# Substitutions in an antibody Fv against an Anaerolineae oxidoreductase

The starting design is an antibody Fv modelled against a nitroreductase family deazaflavin-dependent oxidoreductase from Anaerolineae. All structures and binding effects here are computed predictions, not experimental findings.

Target: MEDRSEIPFLYLTTTGWKSGQPHQIEIWFTALEDCFYIIAERGEKTHWVQNVRRQPAITFRVGEQMFKGTARMVEAEQEPQLHRQIQALSEAKYGWGDGLVVELKPKQKV

Starting Fv: VH: EVQLQESGPSLVKPSQTLSLTCSVTGDSVTSGMWNWIRKFPGNKLEYMGYIMYLGYTSYSPSLKSRISITRDTSKNQHYLQLNSVTSEDTATYYCASGIGKYRRAMRYWGQGTTLTVSS VL: DIVMTQSHKFMSTSVGHRVSITCKASQDVSEYLAWYQQKPGQSPKLLIYWEDERATGVPDRFTGSGSGTDFTLTISNVQSEDLADYFCQQVSNQDKTFGGGTKLEIK

Co-folded model of the target and the binder:
Amino acid sequence: MEDRSEIPFLYLTTTGWKSGQPHQIEIWFTALEDCFYIIAERGEKTHWVQNVRRQPAITFRVGEQMFKGTARMVEAEQEPQLHRQIQALSEAKYGWGDGLVVELKPKQKV
Amino acid sequence: EVQLQESGPSLVKPSQTLSLTCSVTGDSVTSGMWNWIRKFPGNKLEYMGYIMYLGYTSYSPSLKSRISITRDTSKNQHYLQLNSVTSEDTATYYCASGIGKYRRAMRYWGQGTTLTVSS
Amino acid sequence: DIVMTQSHKFMSTSVGHRVSITCKASQDVSEYLAWYQQKPGQSPKLLIYWEDERATGVPDRFTGSGSGTDFTLTISNVQSEDLADYFCQQVSNQDKTFGGGTKLEIK
């Protein structure tokens, strides 16, 4: 694979559901149309998933661009095509795509 | 099963460049995270950096000015280069990898190679 | 900069006993915490990833726990072959910082 300057990480900031404090994580991501997608390896057990369910308003950074936006779960039963598509994109990009799919919809560049 | 093996010189003189090779079997060097770690006399581990898919690299801040990690996908190898070495760079050097569910951690380790920096 | 502190450099125990090794992160690393075992003369071996998940082949007497900043590796029913150095590592960001290590001695 040739060396390329493709950005491999997204930095997500959520509000801790117990502490109320900001929590930042570094995570693999894919993009489709106007949204970004991340996958929670541990599904509902994942700490930041619990934070997002309490407070879906989030900020995130891709490269040098910051965004304010909202997070939502992409449920396989309700959106089977999108769910499969995102897992396939992640599998192609990183060799892994199994887990709970979360959509990050940007609302405002910061 | 993924297997890694370090190779290179066991002795380097001060101010020279340390160069090590990690040979990988059982998976492609383009699919995962390929790390370098060193263990100093006194049993302290130091994370040095990695190369991952698409050739993206990241280096420890303390080494950033001297370190380079590269790869050759046709040979399924990745390489560590550390410039301007001193006796403080004497250590056992490991390559290690994480793939799939282990991608953030170091699931597979080479045997390590001890490199001494001495006149 | 995330600092990982293992406050006990040495611990001693006996076969059949239970020991807990602690690791503290200077900031929240979420569940992105790994534990490694390094026996004398060997390379490190991954025991635990994601704070509490055992790597394939690791005996169930090794358990991980914690949340955010305070983490524990517990070894129940200690065996003589558990003589090793134990390291924590945060893998929440690219620095992937190791703790200073804890040497477990078996009487």

Heavy- and light-chain residues carry the prefixes H: and L:, and unprefixed residues belong to the target. Numbering is sequential along each chain. The parent is the best design so far.

CDR-H2 covers a hydrophobic patch formed by P8, F9, W28 and Y94, while H:R103 and H:R104 of CDR-H3 form salt bridges with E41. The light chain meets the strand from H23 to E26 and the segment from R42 to W48, where L:E31 and L:D52 pair with R42.

## Trial 1: H:Y56W + L:S92N

The H:Y56W + L:S92N variant shows a gain in predicted binding over the starting design. In CDR-H2, the tyrosine lies against P8 and F9, whereas the larger indole spans P8, K93 and Y94. In CDR-L3, a serine that only grazes E26 gives way to an amide that hydrogen-bonds to the Q24 backbone. Either could account for the gain, and both are carried forward.

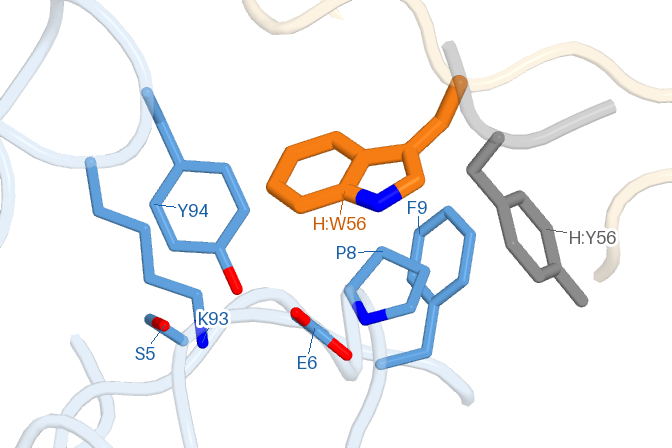
H:Y56W near P8, F9, K93 and Y94, with the old side chain gray, the new one orange and target residues blue. Each close-up shows one of several predicted models, with close polar atoms joined by dashes; the text counts only contacts that most of the models share.

## Trial 2: H:R103K + L:Y32Q

For H:R103K + L:Y32Q, the prediction is much weaker binding than the parent's. Lysine preserves the CDR-H3 contacts with W28, W96 and E41. Glutamine in CDR-L1, however, gives up the tyrosine's packing against I25 and W48 and its hydrogen bond to W48. The neighboring L:E31 also loses its salt bridge to R42, making the light-chain substitution the likelier cause.

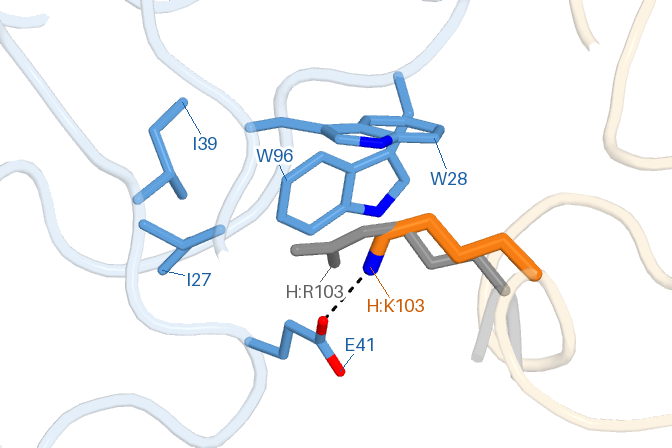
H:R103K among W28, E41 and W96.

## Trial 3: L:E51A

L:E51A has no net effect on predicted binding. This CDR-L2 glutamate only brushes H47, and alanine makes no lasting contact, so there appears to be little to lose.

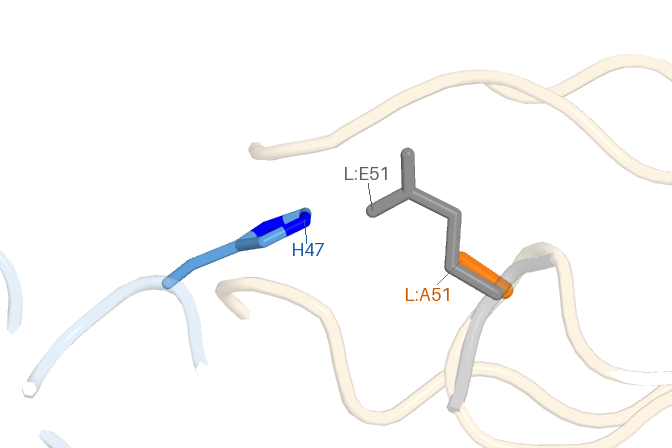
L:E51A beside H47.

## Trial 4: H:L54R

With H:L54R, predicted binding is at parity with the parent. Leucine scarcely reaches K93, while the longer arginine hydrogen-bonds to S5. A bond to a loop near the target's N-terminus may be too exposed to add much. The parent stays.

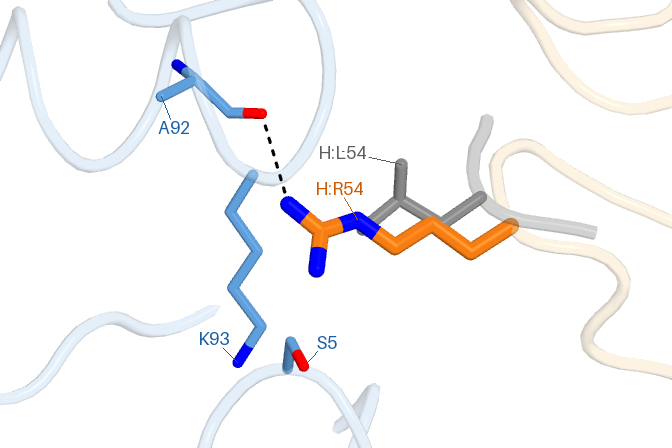
H:L54R near S5, A92 and K93.

## Trial 5: H:M33Y + H:Y53R + H:L54R + L:Q94S

For H:M33Y + H:Y53R + H:L54R + L:Q94S, the prediction is improved binding. H:Y33 in CDR-H1 keeps the methionine's contact with W28 and adds a hydrogen bond to it. Where tyrosine lay along K93 to G95, H:R53 touches Y94 and bonds to the backbone of A92 and K93, at a helix end where carbonyls tend to welcome donors. H:R54 reaches the S5 backbone and K93. L:S94 gives up packing against F9 and E26 but adds a hydrogen bond to E26.

H:L54R is neutral alone, which suggests the gain needs at least one of the other substitutions. The whole set joins the parent.

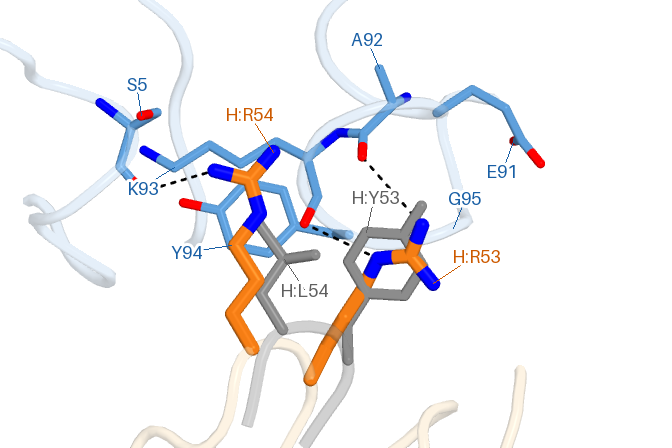
H:Y53R and H:L54R near S5 and the stretch from E91 to G95.

## Trial 6: H:W56Y + H:R103Q + L:N92F + L:S94Q

H:W56Y + H:R103Q + L:N92F + L:S94Q sharply impairs predicted binding. H:Y56 retains P8 but lets go of E6, K93 and Y94. Neutral H:Q103 reduces the E41 salt bridge to a hydrogen bond and leaves W96. L:F92 still touches I25 but loses the bonds to the Q24 and E26 backbone, and L:Q94 trades hydrogen bonding to E26 for packing. The damage is too widespread to assign to one substitution.

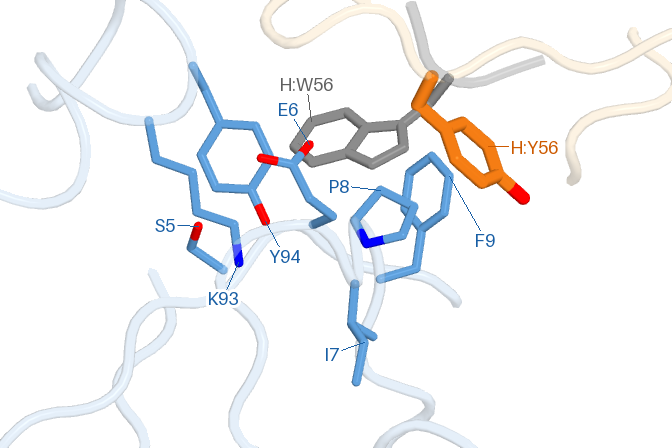
H:W56Y near E6, P8, K93 and Y94.

## Trial 7: L:N93F

L:N93F gives a gain in predicted binding over the parent. Asparagine touches only E26, while phenylalanine also lies against Y11, probably burying more of the target's strand surface. The heavy chain gains contact with Y94 and G95, although H:R53 and L:N92 lose hydrogen bonds to the target backbone. This variant becomes the parent.

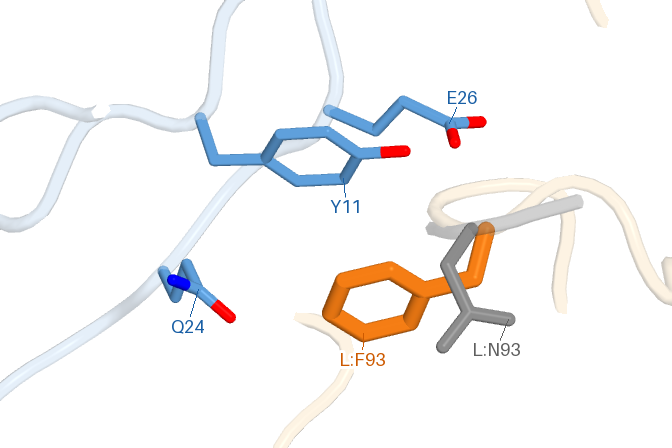
L:N93F beside Y11, Q24 and E26.

## Trial 8: H:R53L

For H:R53L, predicted binding is essentially unchanged. Arginine rests against Y94 and G95, and leucine holds no consistent contact. That packing therefore seems dispensable, though the parent keeps its arginine.

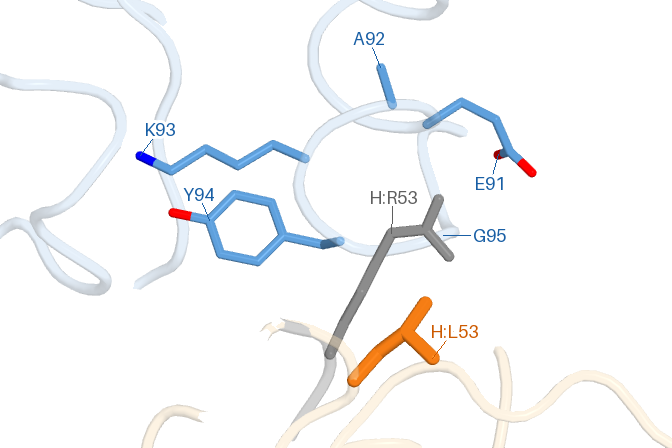
H:R53L beside the stretch from E91 to G95.

## Trial 9: L:W50Y

L:W50Y has no net effect on predicted binding. Tyrosine covers E41 and R42 as tryptophan does, but without the backbone hydrogen bond to R42. A smaller aromatic ring appears sufficient at this CDR-L2 position.

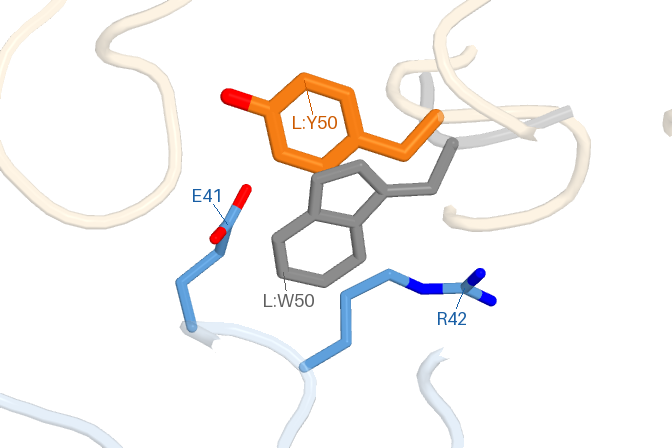
L:W50Y against E41 and R42.

## Trial 10: H:G32Y + L:F93Y

The H:G32Y + L:F93Y variant is at parity with the parent in predicted binding. Replacing the CDR-H1 glycine puts a ring against W28, G95 and W96, but H:S31 and H:R53 lose their contacts nearby, which may cancel any benefit. L:Y93 stays on Y11 and exchanges E26 packing for a hydrogen bond to Q24. Neither is kept.

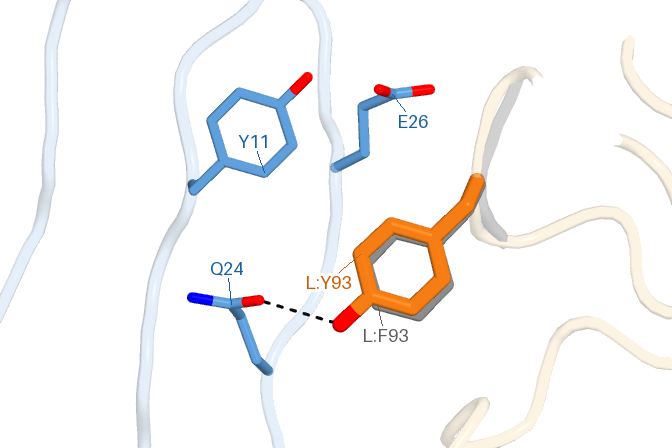
L:F93Y beside Y11, Q24 and E26.

## Trial 11: H:R53I + L:D52E

For H:R53I + L:D52E, the prediction is about the same binding as the parent's. Isoleucine keeps Y94 and trades G95 for W28, while H:M52 loses contact with W28 and Y94. The longer acid in CDR-L2 preserves the R42 salt bridge. Both positions appear to have some latitude.

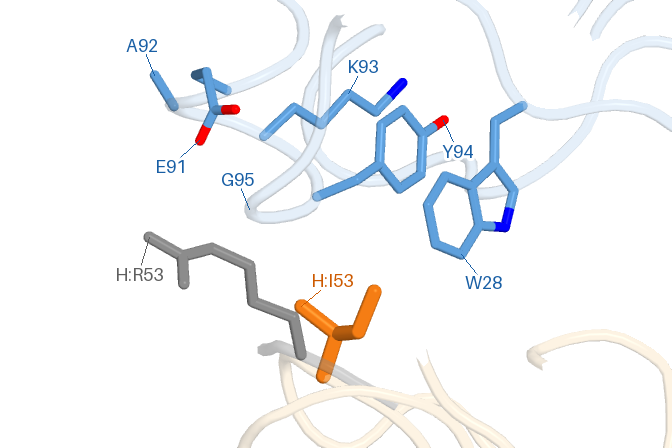
H:R53I near W28, Y94 and G95.

## Trial 12: H:M52Y + L:E31F

H:M52Y + L:E31F severely impairs predicted binding. H:Y52 keeps W28 and Y94, giving up F9 while bonding to the Y94 backbone. L:F31 lies against R42 and T46, but a nonpolar ring cannot replace the glutamate's salt bridge to R42 or its hydrogen bonds to the H47 and W48 backbone. L:Y32 also loses its bond to W48. This disrupted polar network is the likelier explanation, although neither substitution is tried alone.

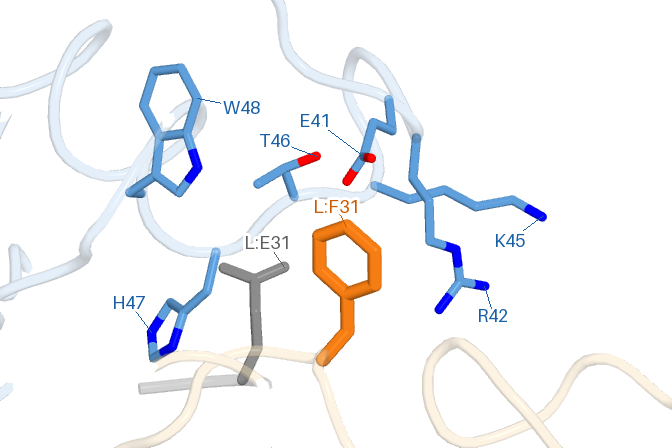
L:E31F near R42, T46, H47 and W48.

## Trial 13: H:M52I

H:M52I leaves predicted binding on a par with the parent. Methionine fits among F9, W28 and Y94, whereas the shorter, branched isoleucine only skims F9 and W28. The contacts do not explain why this costs so little.

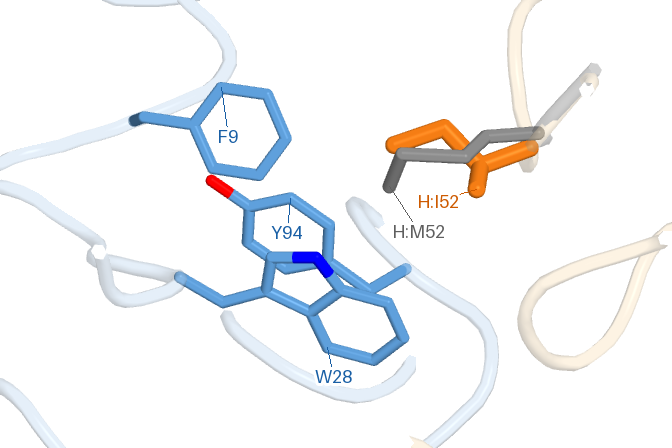
H:M52I among F9, W28 and Y94.

## Trial 14: H:Y50E

For H:Y50E, the prediction is weakened binding. The CDR-H2 tyrosine sits against F9, and glutamate finds no stable partner. H:Y33 also loses F9 and its hydrogen bond to W28, bonding to the Y94 backbone instead. A charge seems poorly suited to this aromatic cluster.

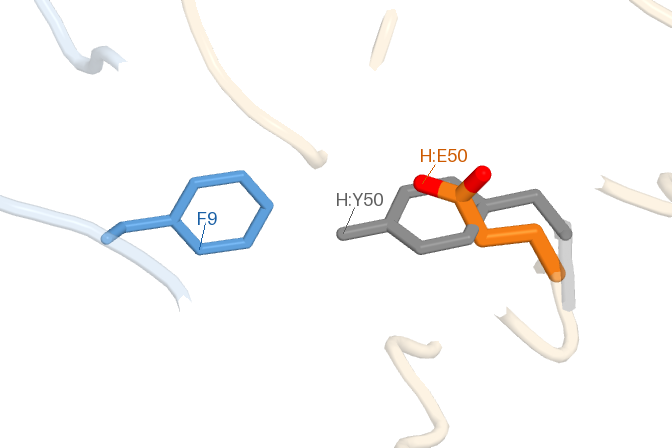
H:Y50E beside F9.

## Trial 15: H:Y50E + H:G100W

H:Y50E + H:G100W impairs predicted binding. The glutamate again leaves F9, with the same changes at H:Y33. In CDR-H3, glycine is marginally in contact with W96, and tryptophan establishes no contact despite its size. H:Y50E probably accounts for the loss.

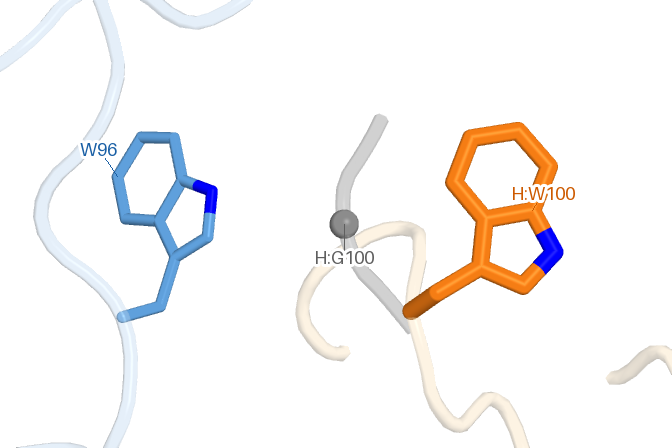
H:G100W near W96.

## Trial 16: H:Y50F + H:R53N + H:W56F + L:Y32K

The H:Y50F + H:R53N + H:W56F + L:Y32K variant shows a large loss in predicted binding. H:F50 keeps F9, and H:N53 touches Y94 and bonds to its backbone. H:F56 holds E6 and P8 but falls short of K93 and Y94. L:K32 loses W48 and only grazes I25, and L:E31 loses its bond to the W48 backbone. The last two substitutions are the main suspects, echoing trials 6 and 2.

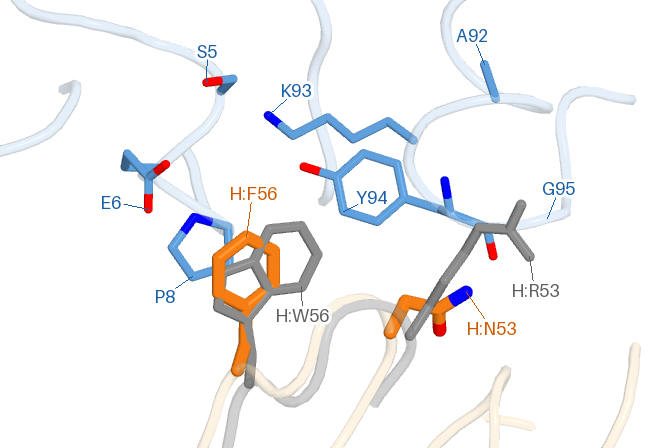
H:W56F and H:R53N near E6, P8, K93 and Y94.

## Trial 17: H:W56Y + L:E51A + L:N92V + L:F93I

For H:W56Y + L:E51A + L:N92V + L:F93I, the prediction is greatly weakened binding. H:Y56 retreats to P8 and F9. L:V92 keeps I25 and a main-chain bond to E26 but has no amide side chain for Q24, and L:I93 loses Y11. L:E51A is neutral alone, so the loss probably comes from the others, which remove contacts introduced in trials 1 and 7.

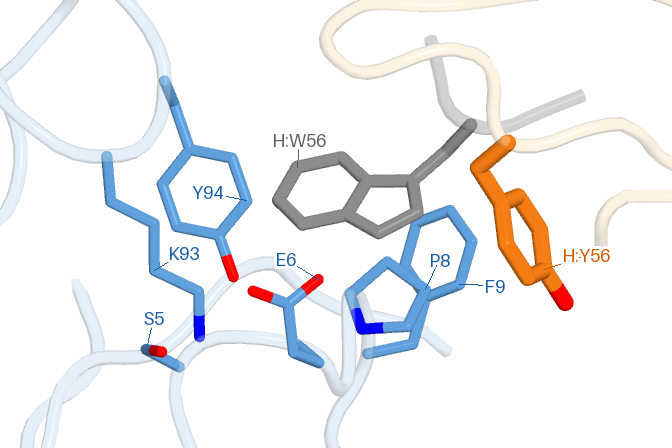
H:W56Y near P8, F9, K93 and Y94.

## The best design and what the target wants

The trial 7 variant is the best overall, with far better predicted binding than the start and a confidently modelled interface. It carries H:M33Y + H:Y53R + H:L54R + H:Y56W + L:S92N + L:N93F + L:Q94S.

Final Fv: VH: EVQLQESGPSLVKPSQTLSLTCSVTGDSVTSGYWNWIRKFPGNKLEYMGYIMRRGWTSYSPSLKSRISITRDTSKNQHYLQLNSVTSEDTATYYCASGIGKYRRAMRYWGQGTTLTVSS VL: DIVMTQSHKFMSTSVGHRVSITCKASQDVSEYLAWYQQKPGQSPKLLIYWEDERATGVPDRFTGSGSGTDFTLTISNVQSEDLADYFCQQVNFSDKTFGGGTKLEIK

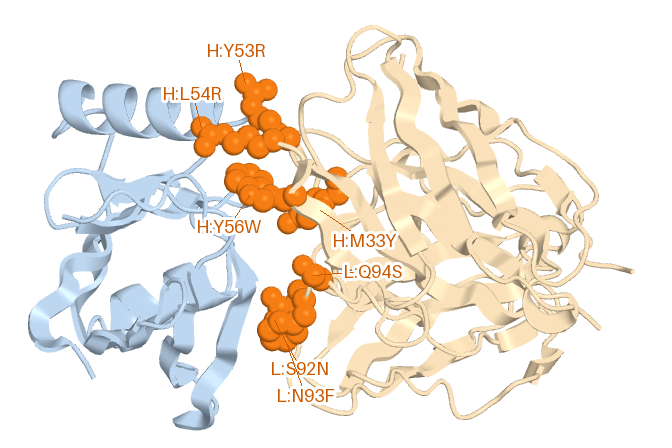
The final complex, with the target pale blue, the binder pale orange and side chains that differ from the start as orange spheres.

The predictions favor aromatic cover for the target's hydrophobic patches. Single substitutions give the clearest support, for a ring at L:93 against Y11 and for H:Y50 against F9. Combined substitutions point to tryptophan at H:56 spanning P8, K93 and Y94, and tyrosine at L:32 against I25 and W48. H:Y33 on F9 and W28 belongs to the favored set, though its own contribution is unresolved.

Around these rings, the predictions favor matched polar partners: glutamate at L:31 for R42 and the H47 and W48 backbone, a positive charge at H:103 for E41, and asparagine at L:92 with serine at L:94 along Q24 to E26. These preferences also rest on combined substitutions.

H:53, H:54 and L:51 tolerate quite different side chains, while H:52, L:50 and L:52 accept conservative ones. The changes to avoid are an acid at H:50 and, less certainly, a smaller ring at H:56, a flexible polar residue at L:32, or a nonpolar one at L:31 or L:92.